Interviewer: The target is a bacterial MoaF-like domain-containing protein: MTEKDRKLILDGKTIDYTYEGGWRFKVLFYNGLAAYQFLGDDGETVSNSNEDIPYNSRIIRDDLYHVVWHEKNIGDLVSLVIDTEKNRIHSAALLDYRGSKPILHFESGDIHDFSDE

The starting antibody Fv, numbered sequentially along each chain, is: VH: EVQLQESGPSLVKPSQTLSLTCSVTGDTKFSSILSWIRKFPGNKLEYMGYIDYRDRTYYHPSLKSRISITRDTSKNQYYLQLNSVTTEDTATYYCASSNLKVWGAGTTVTVSS VL: DIVLTQSPATLSVTPGDSVSLSCRASQSVDNYLHWYQQKSHESPRLLIKYASNLNSGIPSRFSGSGSGTDFTLSINSVETEDFGMYFCQQDDDYPATFGGGTKLEIK

Predicted complex (target, then binder):
Amino acid sequence: MTEKDRKLILDGKTIDYTYEGGWRFKVLFYNGLAAYQFLGDDGETVSNSNEDIPYNSRIIRDDLYHVVWHEKNIGDLVSLVIDTEKNRIHSAALLDYRGSKPILHFESGDIHDFSDE
Amino acid sequence: EVQLQESGPSLVKPSQTLSLTCSVTGDTKFSSILSWIRKFPGNKLEYMGYIDYRDRTYYHPSLKSRISITRDTSKNQYYLQLNSVTTEDTATYYCASSNLKVWGAGTTVTVSS
Amino acid sequence: DIVLTQSPATLSVTPGDSVSLSCRASQSVDNYLHWYQQKSHESPRLLIKYASNLNSGIPSRFSGSGSGTDFTLSINSVETEDFGMYFCQQDDDYPATFGGGTKLEIK
């Protein structure tokens, strides 16, 4: 299995999760890329989205994934650990890293769904 | 599906402010970023800057002193202002979203006395 | 700013020919290199993203290759609708920049 094949292990999957602070996201992985919708607290209203974002991933162990994607156009970097055994995610993100006030987002959340598309 | 349309004057006098509007229809709430690009006579493209969904802006260093990009979310409109224009600002101006995947039709602006 | 140098400036071909267009970056842009087509009086159309990823709805006769500093757009069996300008664009480092373009014209 090549390094490229390992990086694509999430292709065809979706994840739906809510951070403990209330931010909800749906993410789709496809063709080595990611797309997401930010659904806010109500879980129904898309308030922001992005697509065609390169991602890298690895399996740490059964039921435990690590994925990173880099939104170069807006200066955001997201590292997400997906624990399907406990239905939790753990995120470290550097937001607005080209700006004057970058934000480190370090937060966990609950998985609502992690499935094949 | 998102659709973009630029509007504004086709002729601006030197030293005036060029003001353009990008009107966005379709799935407008979903865009992370709106960019402005211009194409000079001779087919040279220049990335001018962007505004994102958190109202953060980026401006090309050569334009930073005279460019402003803003938006009105209630109207789904984005605005470009370029101060103190010269004939060298004559170009076709485009707005684009979704990582430059979707472009407006473009509007040609001539700067002349 | 990262400079993208496209060559040749003009390619004259007969429909059915296969062609390759070059884009060279002044420093590595990894795979953050994209290709656009622009026909007369039209807005740019995204063809290839991230060096080799074909954009949805783009015919399979278009393909892209390369990484780092050297990139190629290939058109297998050029069709009459393919004539126009082709630009590469990078967004590895801001400001995003565009190449000077290659004009694909009928021979």
């Amino acid at each position: 299995m090549t390094e490229k094949d390992r990086k694509l292990i999430l292709d065809g999957k979706t994840i739906d999760y809510t951070y403990e602070g209330g931010w909800r996201f749906k993410v789709l992985f496809y063709n080595g890329l990611a797309a997401y919708q930010f659904l806010g607290d109500d879980g129904e209203t898309v308030s922001n989205s992005n697509e065609d974002i390169p991602y890298n991933s690895r399996i740490i162990r059964d039921d435990l994934y690590h994925v990173v994607w880099h939104e170069k156009n807006i200066g955001d970097l997201v590292s997400l650990v997906i624990d399907t055994e406990k239905n939790r995610i753990h995120s470290a993100a550097l937001l607005d890293y080209r700006g004057s006030k970058p934000i480190l987002h370090f937060e966990s959340g609950d998985i609502h769904d992690f499935s094949d598309e | 599906e998102v659709q973009l349309q630029e509007s504004g004057p086709s002729l601006v006098k030197p030293s005036q402010t060029l003001s353009l509007t990008c009107s966005v229809t379709g799935d407008t709430k979903f865009s992370s970023i709106l960019s402005w690009i211009r194409k000079f006579p001779g087919n040279k493209l220049e990335y001018m800057g962007y505004i994102d969904y958190r109202d953060r802006t980026y401006y090309h260093p050569s334009l930073k002193s005279r460019i402003s990009i803003t938006r009105d979310t209630s109207k789904n409109q984005y605005y470009l202002q370029l101060n103190s224009v010269t004939t060298e600002d004559t170009a076709t101006y485009y707005c684009a979203s979704s990582n430059l995947k979707v472009w407006g039709a473009g509007t040609t602006v001539t700067v002349s006395s | 700013d990262i400079v993208l140098t496209q060559s040749p400036a003009t390619l004259s071909v007969t429909p059915g020919d296969s062609v390759s267009l070059s884009c060279r970056a002044s420093q590595s842009v990894d795979n953050y290199l994209h290709w656009y087509q622009q026909k007369s009086h039209e807005s740019p159309r995204l063809l290839i993203k991230y060096a080799s990823n074909l954009n949805s709805g783009i015919p399979s006769r278009f393909s892209g290759s390369g990484s780092g500093t050297d990139f190629t757009l290939s058109i297998n069996s050029v069709e009459t609708e393919d004539f126009g300008m082709y630009f590469c664009q990078q967004d590895d480092d801001y400001p995003a920049t565009f190449g000077g373009g290659t004009k694909l014209e009928i021979k």

Designer: Every structure and outcome here is computed, and none is measured.

Interviewer: The first candidate is L:K49I, with L: marking the light chain, H: the heavy, and no prefix the target. This framework lysine forms a salt bridge with D52. What happens to binding?

Designer: It likely stays put. Isoleucine still rests against D52, which suggests the charge is dispensable. The starting design remains the incumbent.

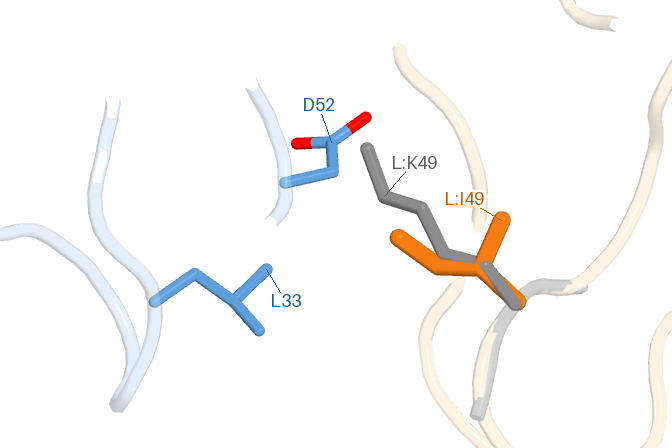
L:K49I beside target L33 and D52, with the old side chain gray, the new one orange and target residues blue. These views use one predicted model apiece and draw its polar contacts as dashes; only those that persist from model to model count as bonds in the text.

Interviewer: Take H:K101D+L:Y50L. The CDR-H3 lysine pairs with E51 and D52. The CDR-L2 tyrosine lies against target L33, D52 and P54 and hydrogen-bonds to the D52 backbone. Is this affinity-enhancing, affinity-reducing or neutral?

Designer: Strongly affinity-reducing, by prediction. Aspartate replaces the salt bridges with a like charge near E51, while leucine keeps the packing but loses the hydrogen bond. Either could hurt.

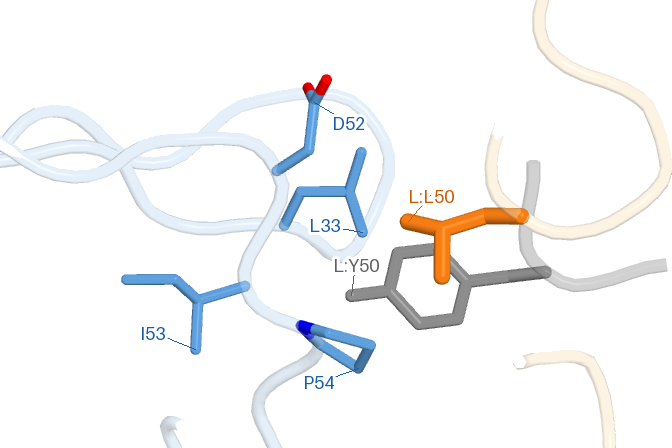
L:Y50L with target L33, D52, I53 and P54.

Interviewer: H:I33L+L:Y50S changes that same tyrosine and a CDR-H1 isoleucine touching N73 and I74. Would it be a gain or a loss?

Designer: A large predicted loss. The complex has no reliable pose, so there are no new contacts to read. Serine is plausibly too small to replace the ring, though the edits aren't separated here.

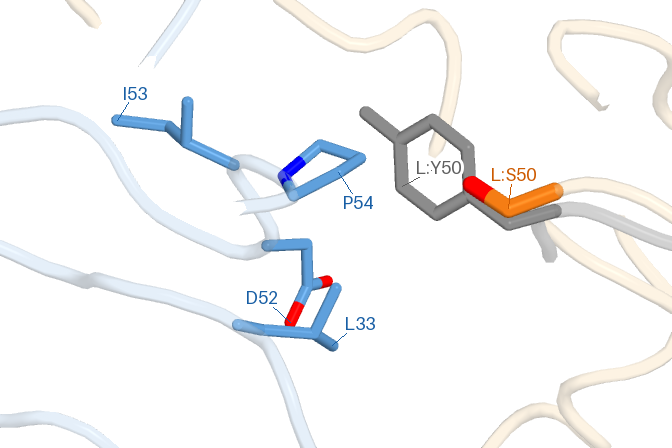
L:Y50S with target L33, D52, I53 and P54.

Interviewer: L:Y32, in CDR-L1, sits against P54 and K72. Does L:Y32V improve binding, or is it a liability?

Designer: It's a predicted liability. Valine only grazes K72, and other contacts go too, including that of L:Y50 with target L33. The ring probably supplies reach and supports its neighbor.

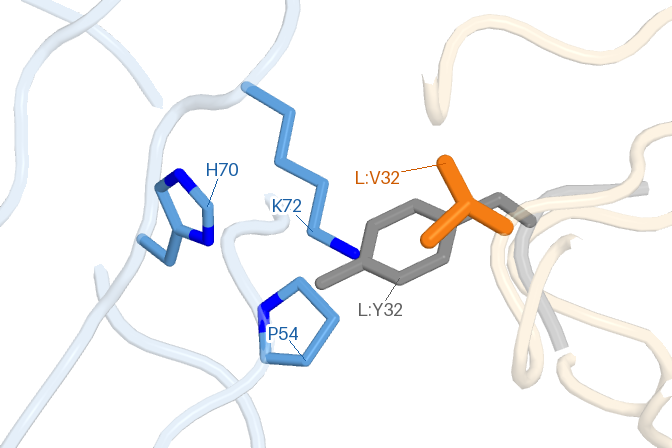
L:Y32V with target P54, H70 and K72.

Interviewer: In CDR-H1, H:K29 brushes V46, S47 and N48, while H:I33 meets N73 and I74. Is H:K29A+H:I33L an improvement over the incumbent?

Designer: No, it's predicted to be on par. Alanine makes no lasting contact, and leucine keeps the isoleucine's partners. That tolerance points to L:Y50S as the likelier culprit in the earlier pair.

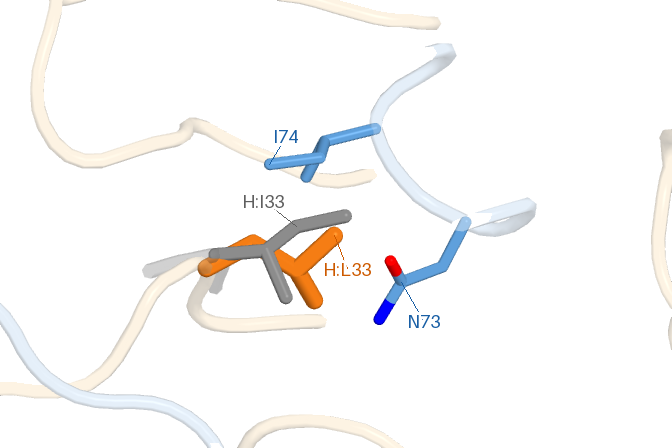
H:I33L with target N73 and I74.

Interviewer: L:D92, in CDR-L3, holds K72 by a salt bridge and a hydrogen bond from its own backbone. What happens to binding with L:D92G?

Designer: It likely stays put. Glycine keeps the backbone bond, and L:N53 gains a hydrogen bond to the N31 backbone. The salt bridge seems to add little, as is common for exposed charge pairs.

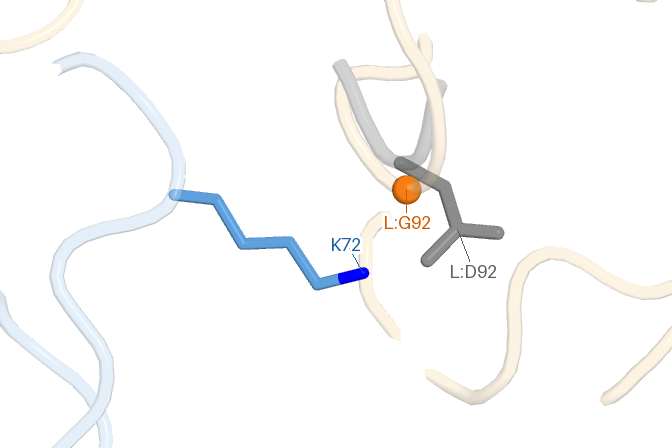
L:D92G with target K72.

Interviewer: L:Y32M+L:Y50N replaces the tyrosine against P54 and K72 and the one against target L33, D52 and P54. How would you classify it?

Designer: As sharply affinity-reducing in the prediction, with no trustworthy pose. A flexible methionine and a small amide probably can't rebuild the surface those rings present.

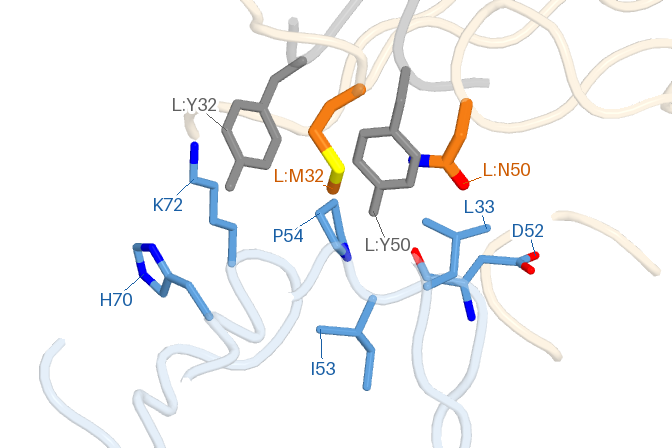
L:Y32M+L:Y50N with target L33, D52, P54 and K72.

Interviewer: L:Y94, in CDR-L3, leans on N73 and R98. Would L:Y94I be a gain or a loss?

Designer: A predicted gain, and it becomes the incumbent. Isoleucine only skims R98, but H:S98 gains a hydrogen bond to E51, and both it and H:K101 settle against that glutamate. Perhaps the smaller side chain lets CDR-H3 seat differently; the local contacts alone don't explain it.

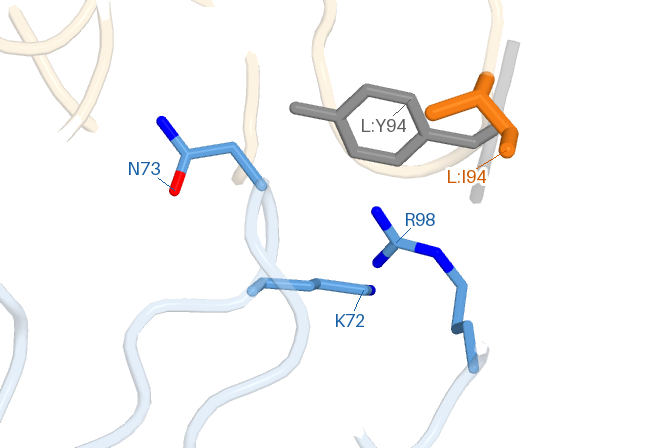
L:Y94I with target K72, N73 and R98.

Interviewer: L:Y32 now touches K72, and L:Y50 touches target L33, P54 and the D52 backbone. Does L:Y32R+L:Y50S improve binding, or is it a liability?

Designer: It's a severe predicted liability, and no dependable pose emerges. Both rings are gone, and arginine may also put a positive charge beside K72.

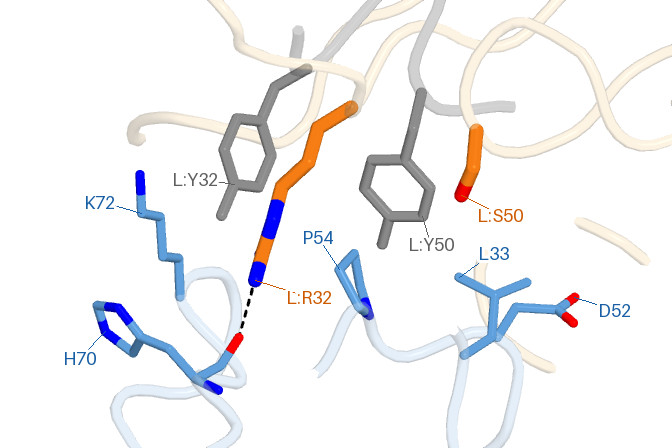
L:Y32R+L:Y50S with target L33, D52, P54 and K72.

Interviewer: H:R56, in CDR-H2, lies against D96 in a salt bridge, while L:N31, in CDR-L1, has no stable contact. Is H:R56S+L:N31F an improvement over the incumbent?

Designer: Yes, a predicted improvement, and both edits carry forward. Serine hydrogen-bonds to D96, phenylalanine makes no consistent contact, and H:S98 lets go of E51. A short hydroxyl side chain may suit D96 well, but neither edit can claim the credit alone.

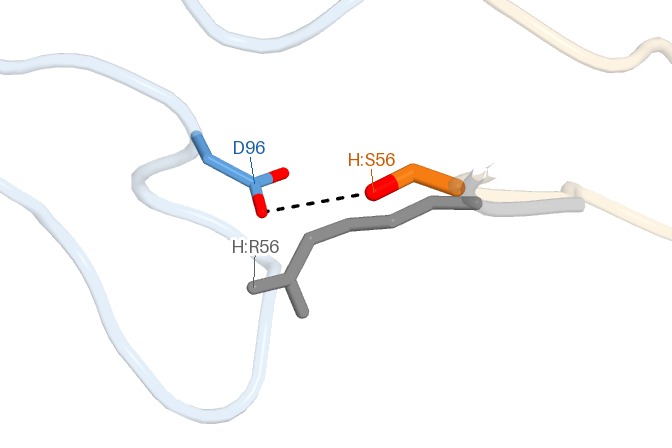
H:R56S with target D96.

Interviewer: In this incumbent, H:R54 forms salt bridges with D76 and D96 and hydrogen-bonds to the I74 backbone, while H:S56 bonds to D96. What happens to binding with H:R54T+H:S56V?

Designer: It likely goes down. Threonine loses touch with the target, and valine, lacking a hydroxyl, only brushes D96. The acidic patch probably misses its positive charge and hydrogen-bond donors.

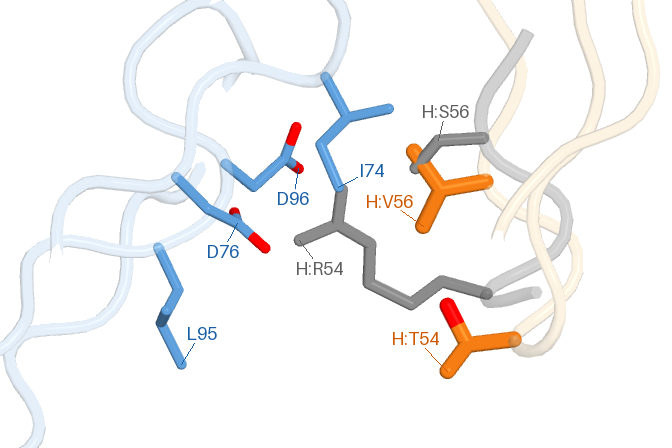
H:R54T+H:S56V with target I74, D76, L95 and D96.

Interviewer: H:F30, in CDR-H1, lightly touches V46 through S49, and L:Y50 still meets target L33, P54 and the D52 backbone. How would you classify H:F30D+L:Y50M?

Designer: Affinity-reducing, as modelled. Aspartate just reaches S49, methionine keeps only P54, and H:K101 loses its salt bridge to D52. That fits a need for tyrosine at L:50, though the aspartate may contribute.

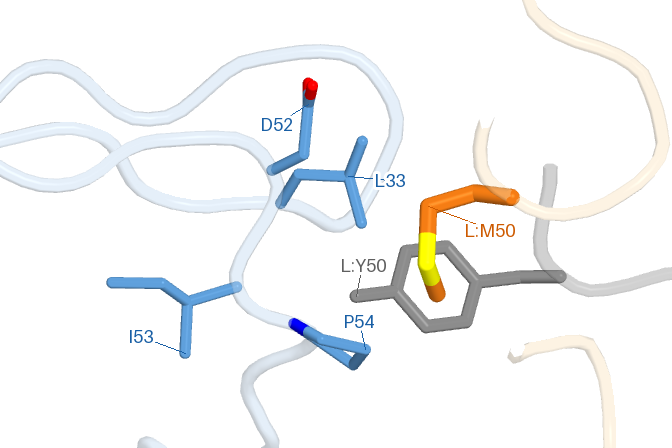
L:Y50M with target L33, D52, I53 and P54.

Interviewer: H:S32, in CDR-H1, hydrogen-bonds to N48 and the S49 backbone, while H:D52, in CDR-H2, grazes I74. Would H:S32G+H:D52Y be a gain or a loss?

Designer: A predicted loss. The pose shifts, with glycine bonding backbone to backbone with S47, and tyrosine lying against I74, D76 and D96 and hydrogen-bonding to D76. Meanwhile H:R54 loses its bond to I74, and H:Y50 leaves N73. The new contacts may come at the cost of a better arrangement.

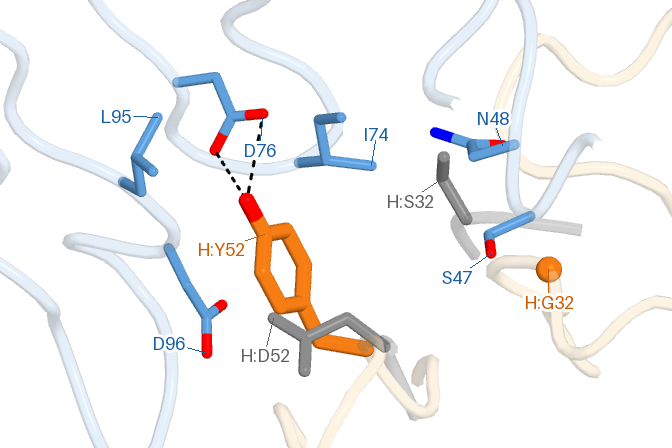
H:S32G+H:D52Y, with the old binder laid onto the new pose, near target S47, N48, I74, D76 and D96.

Interviewer: H:S56 bonds to D96, and L:N53, in CDR-L2, brushes target N31 and L33. Does H:S56G+L:N53F improve binding, or is it a liability?

Designer: It's a predicted liability. Phenylalanine rests on N31, but glycine gives up D96. As with valine, losing the hydroxyl is a plausible cause, though neither replacement comes alone.

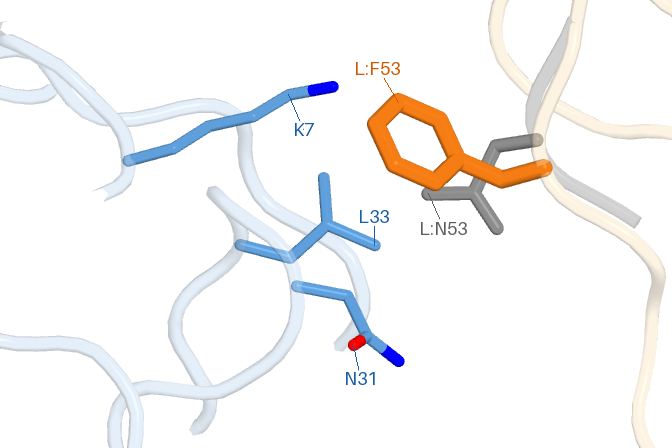
L:N53F with target K7, N31 and L33.

Interviewer: H:S32 bonds to N48 and S49, and H:I33 rests on I74. Is H:S32T+H:I33P an improvement over the incumbent?

Designer: No, it's on par in the prediction. Threonine touches N50 and bonds backbone to backbone with S49, while proline keeps I74. The loop seems to trade one set of contacts for a comparable one.

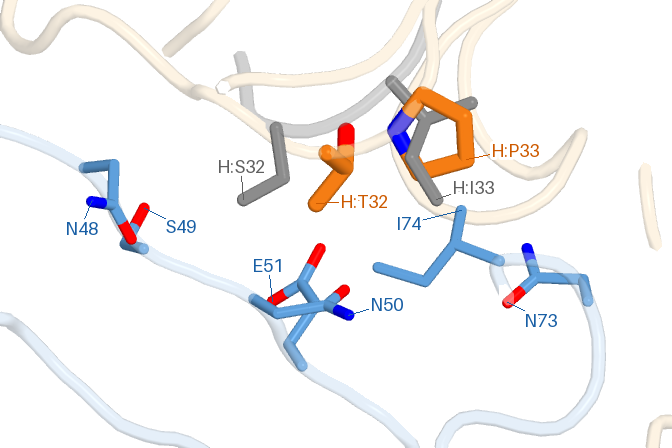
H:S32T+H:I33P with target N48, S49, N50 and I74.

Interviewer: H:S32P+H:I33A replaces that same serine at N48 and S49 and isoleucine at I74. What happens to binding?

Designer: It likely goes up, making this the incumbent. Proline nestles against N50 and I74, which alanine only grazes. H:K29 now lies against S47 and hydrogen-bonds to S49 through its backbone. Proline may stiffen the loop while alanine makes room, but their shares are unresolved.

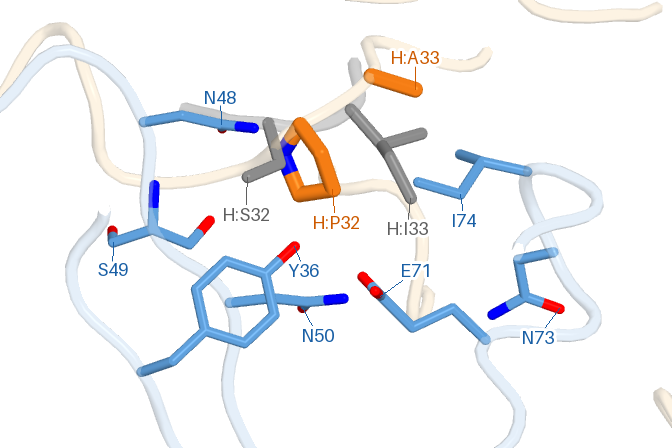
H:S32P+H:I33A with target N48, S49, N50 and I74.

Interviewer: L:F31 now sits against P54. How would you classify L:F31M?

Designer: Neutral, by prediction, so phenylalanine stays. Methionine covers P54 too, suggesting that this contact doesn't need a ring.

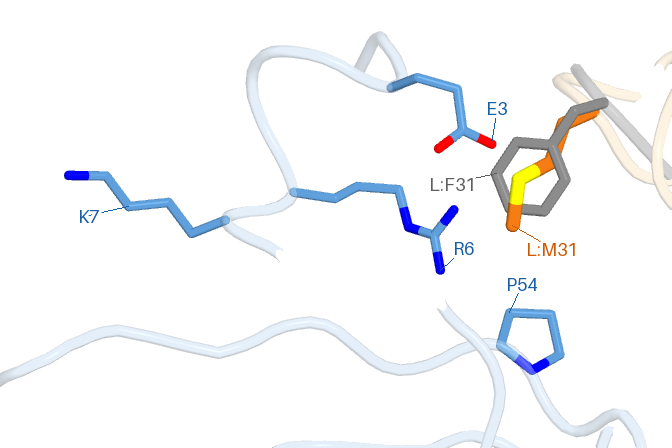
L:F31M with target E3, R6, K7 and P54.

Interviewer: H:F30 now only skims S49. Would H:F30I be a gain or a loss?

Designer: Neither one is predicted. Isoleucine brushes S49 and N50, and H:K29 loses its contact with S47. So light a touch probably leaves room for either side chain.

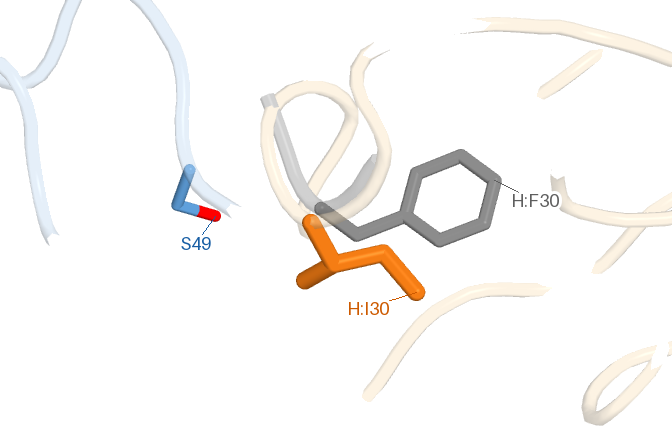
H:F30I with target S49.

Interviewer: Which design is best overall?

Designer: The one carrying H:S32P+H:I33A+H:R56S+L:N31F+L:Y94I. It is predicted to bind far better than the start, with a confidently modelled interface: VH: EVQLQESGPSLVKPSQTLSLTCSVTGDTKFSPALSWIRKFPGNKLEYMGYIDYRDSTYYHPSLKSRISITRDTSKNQYYLQLNSVTTEDTATYYCASSNLKVWGAGTTVTVSS VL: DIVLTQSPATLSVTPGDSVSLSCRASQSVDFYLHWYQQKSHESPRLLIKYASNLNSGIPSRFSGSGSGTDFTLSINSVETEDFGMYFCQQDDDIPATFGGGTKLEIK

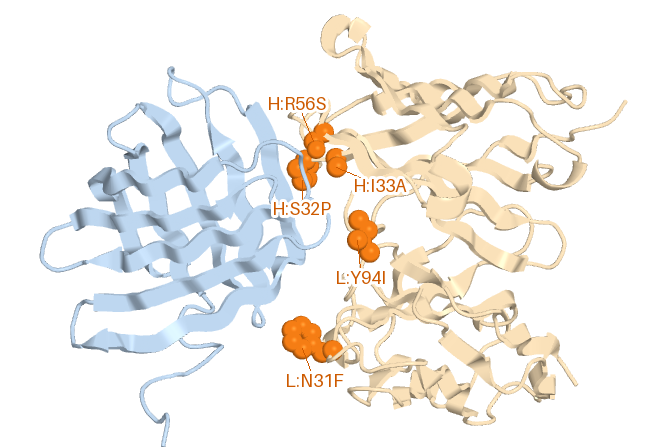
The whole final complex, with the target pale blue, the binder pale orange and side chains that differ from the start as orange spheres.

Interviewer: What does this target want from a binder?

Designer: The predictions favor tyrosine at L:50, covering target L33 and P54 and bonding to the D52 backbone, and tyrosine at L:32, against K72. Every candidate replacing either fares worse, although only L:32 is edited alone.

They also favor positive charge at the acidic patches, with H:K101 at E51 and D52 and H:R54 at D76 and D96, supported by a hydroxyl at H:56. Along S47 to N50, they prefer backbone hydrogen bonds from H:K29, with proline at H:32 and alanine at H:33. Much of this rests on paired edits. Near R98, isoleucine at L:94 is favored over tyrosine.

The salt bridges from L:K49 and L:D92 look optional, and H:30 and L:31 each accept another hydrophobic side chain. The predictions argue against removing the tyrosine rings at L:32 and L:50, placing an acid beside E51, stripping D96 of its polar partners, or adding bulk that may displace the pose.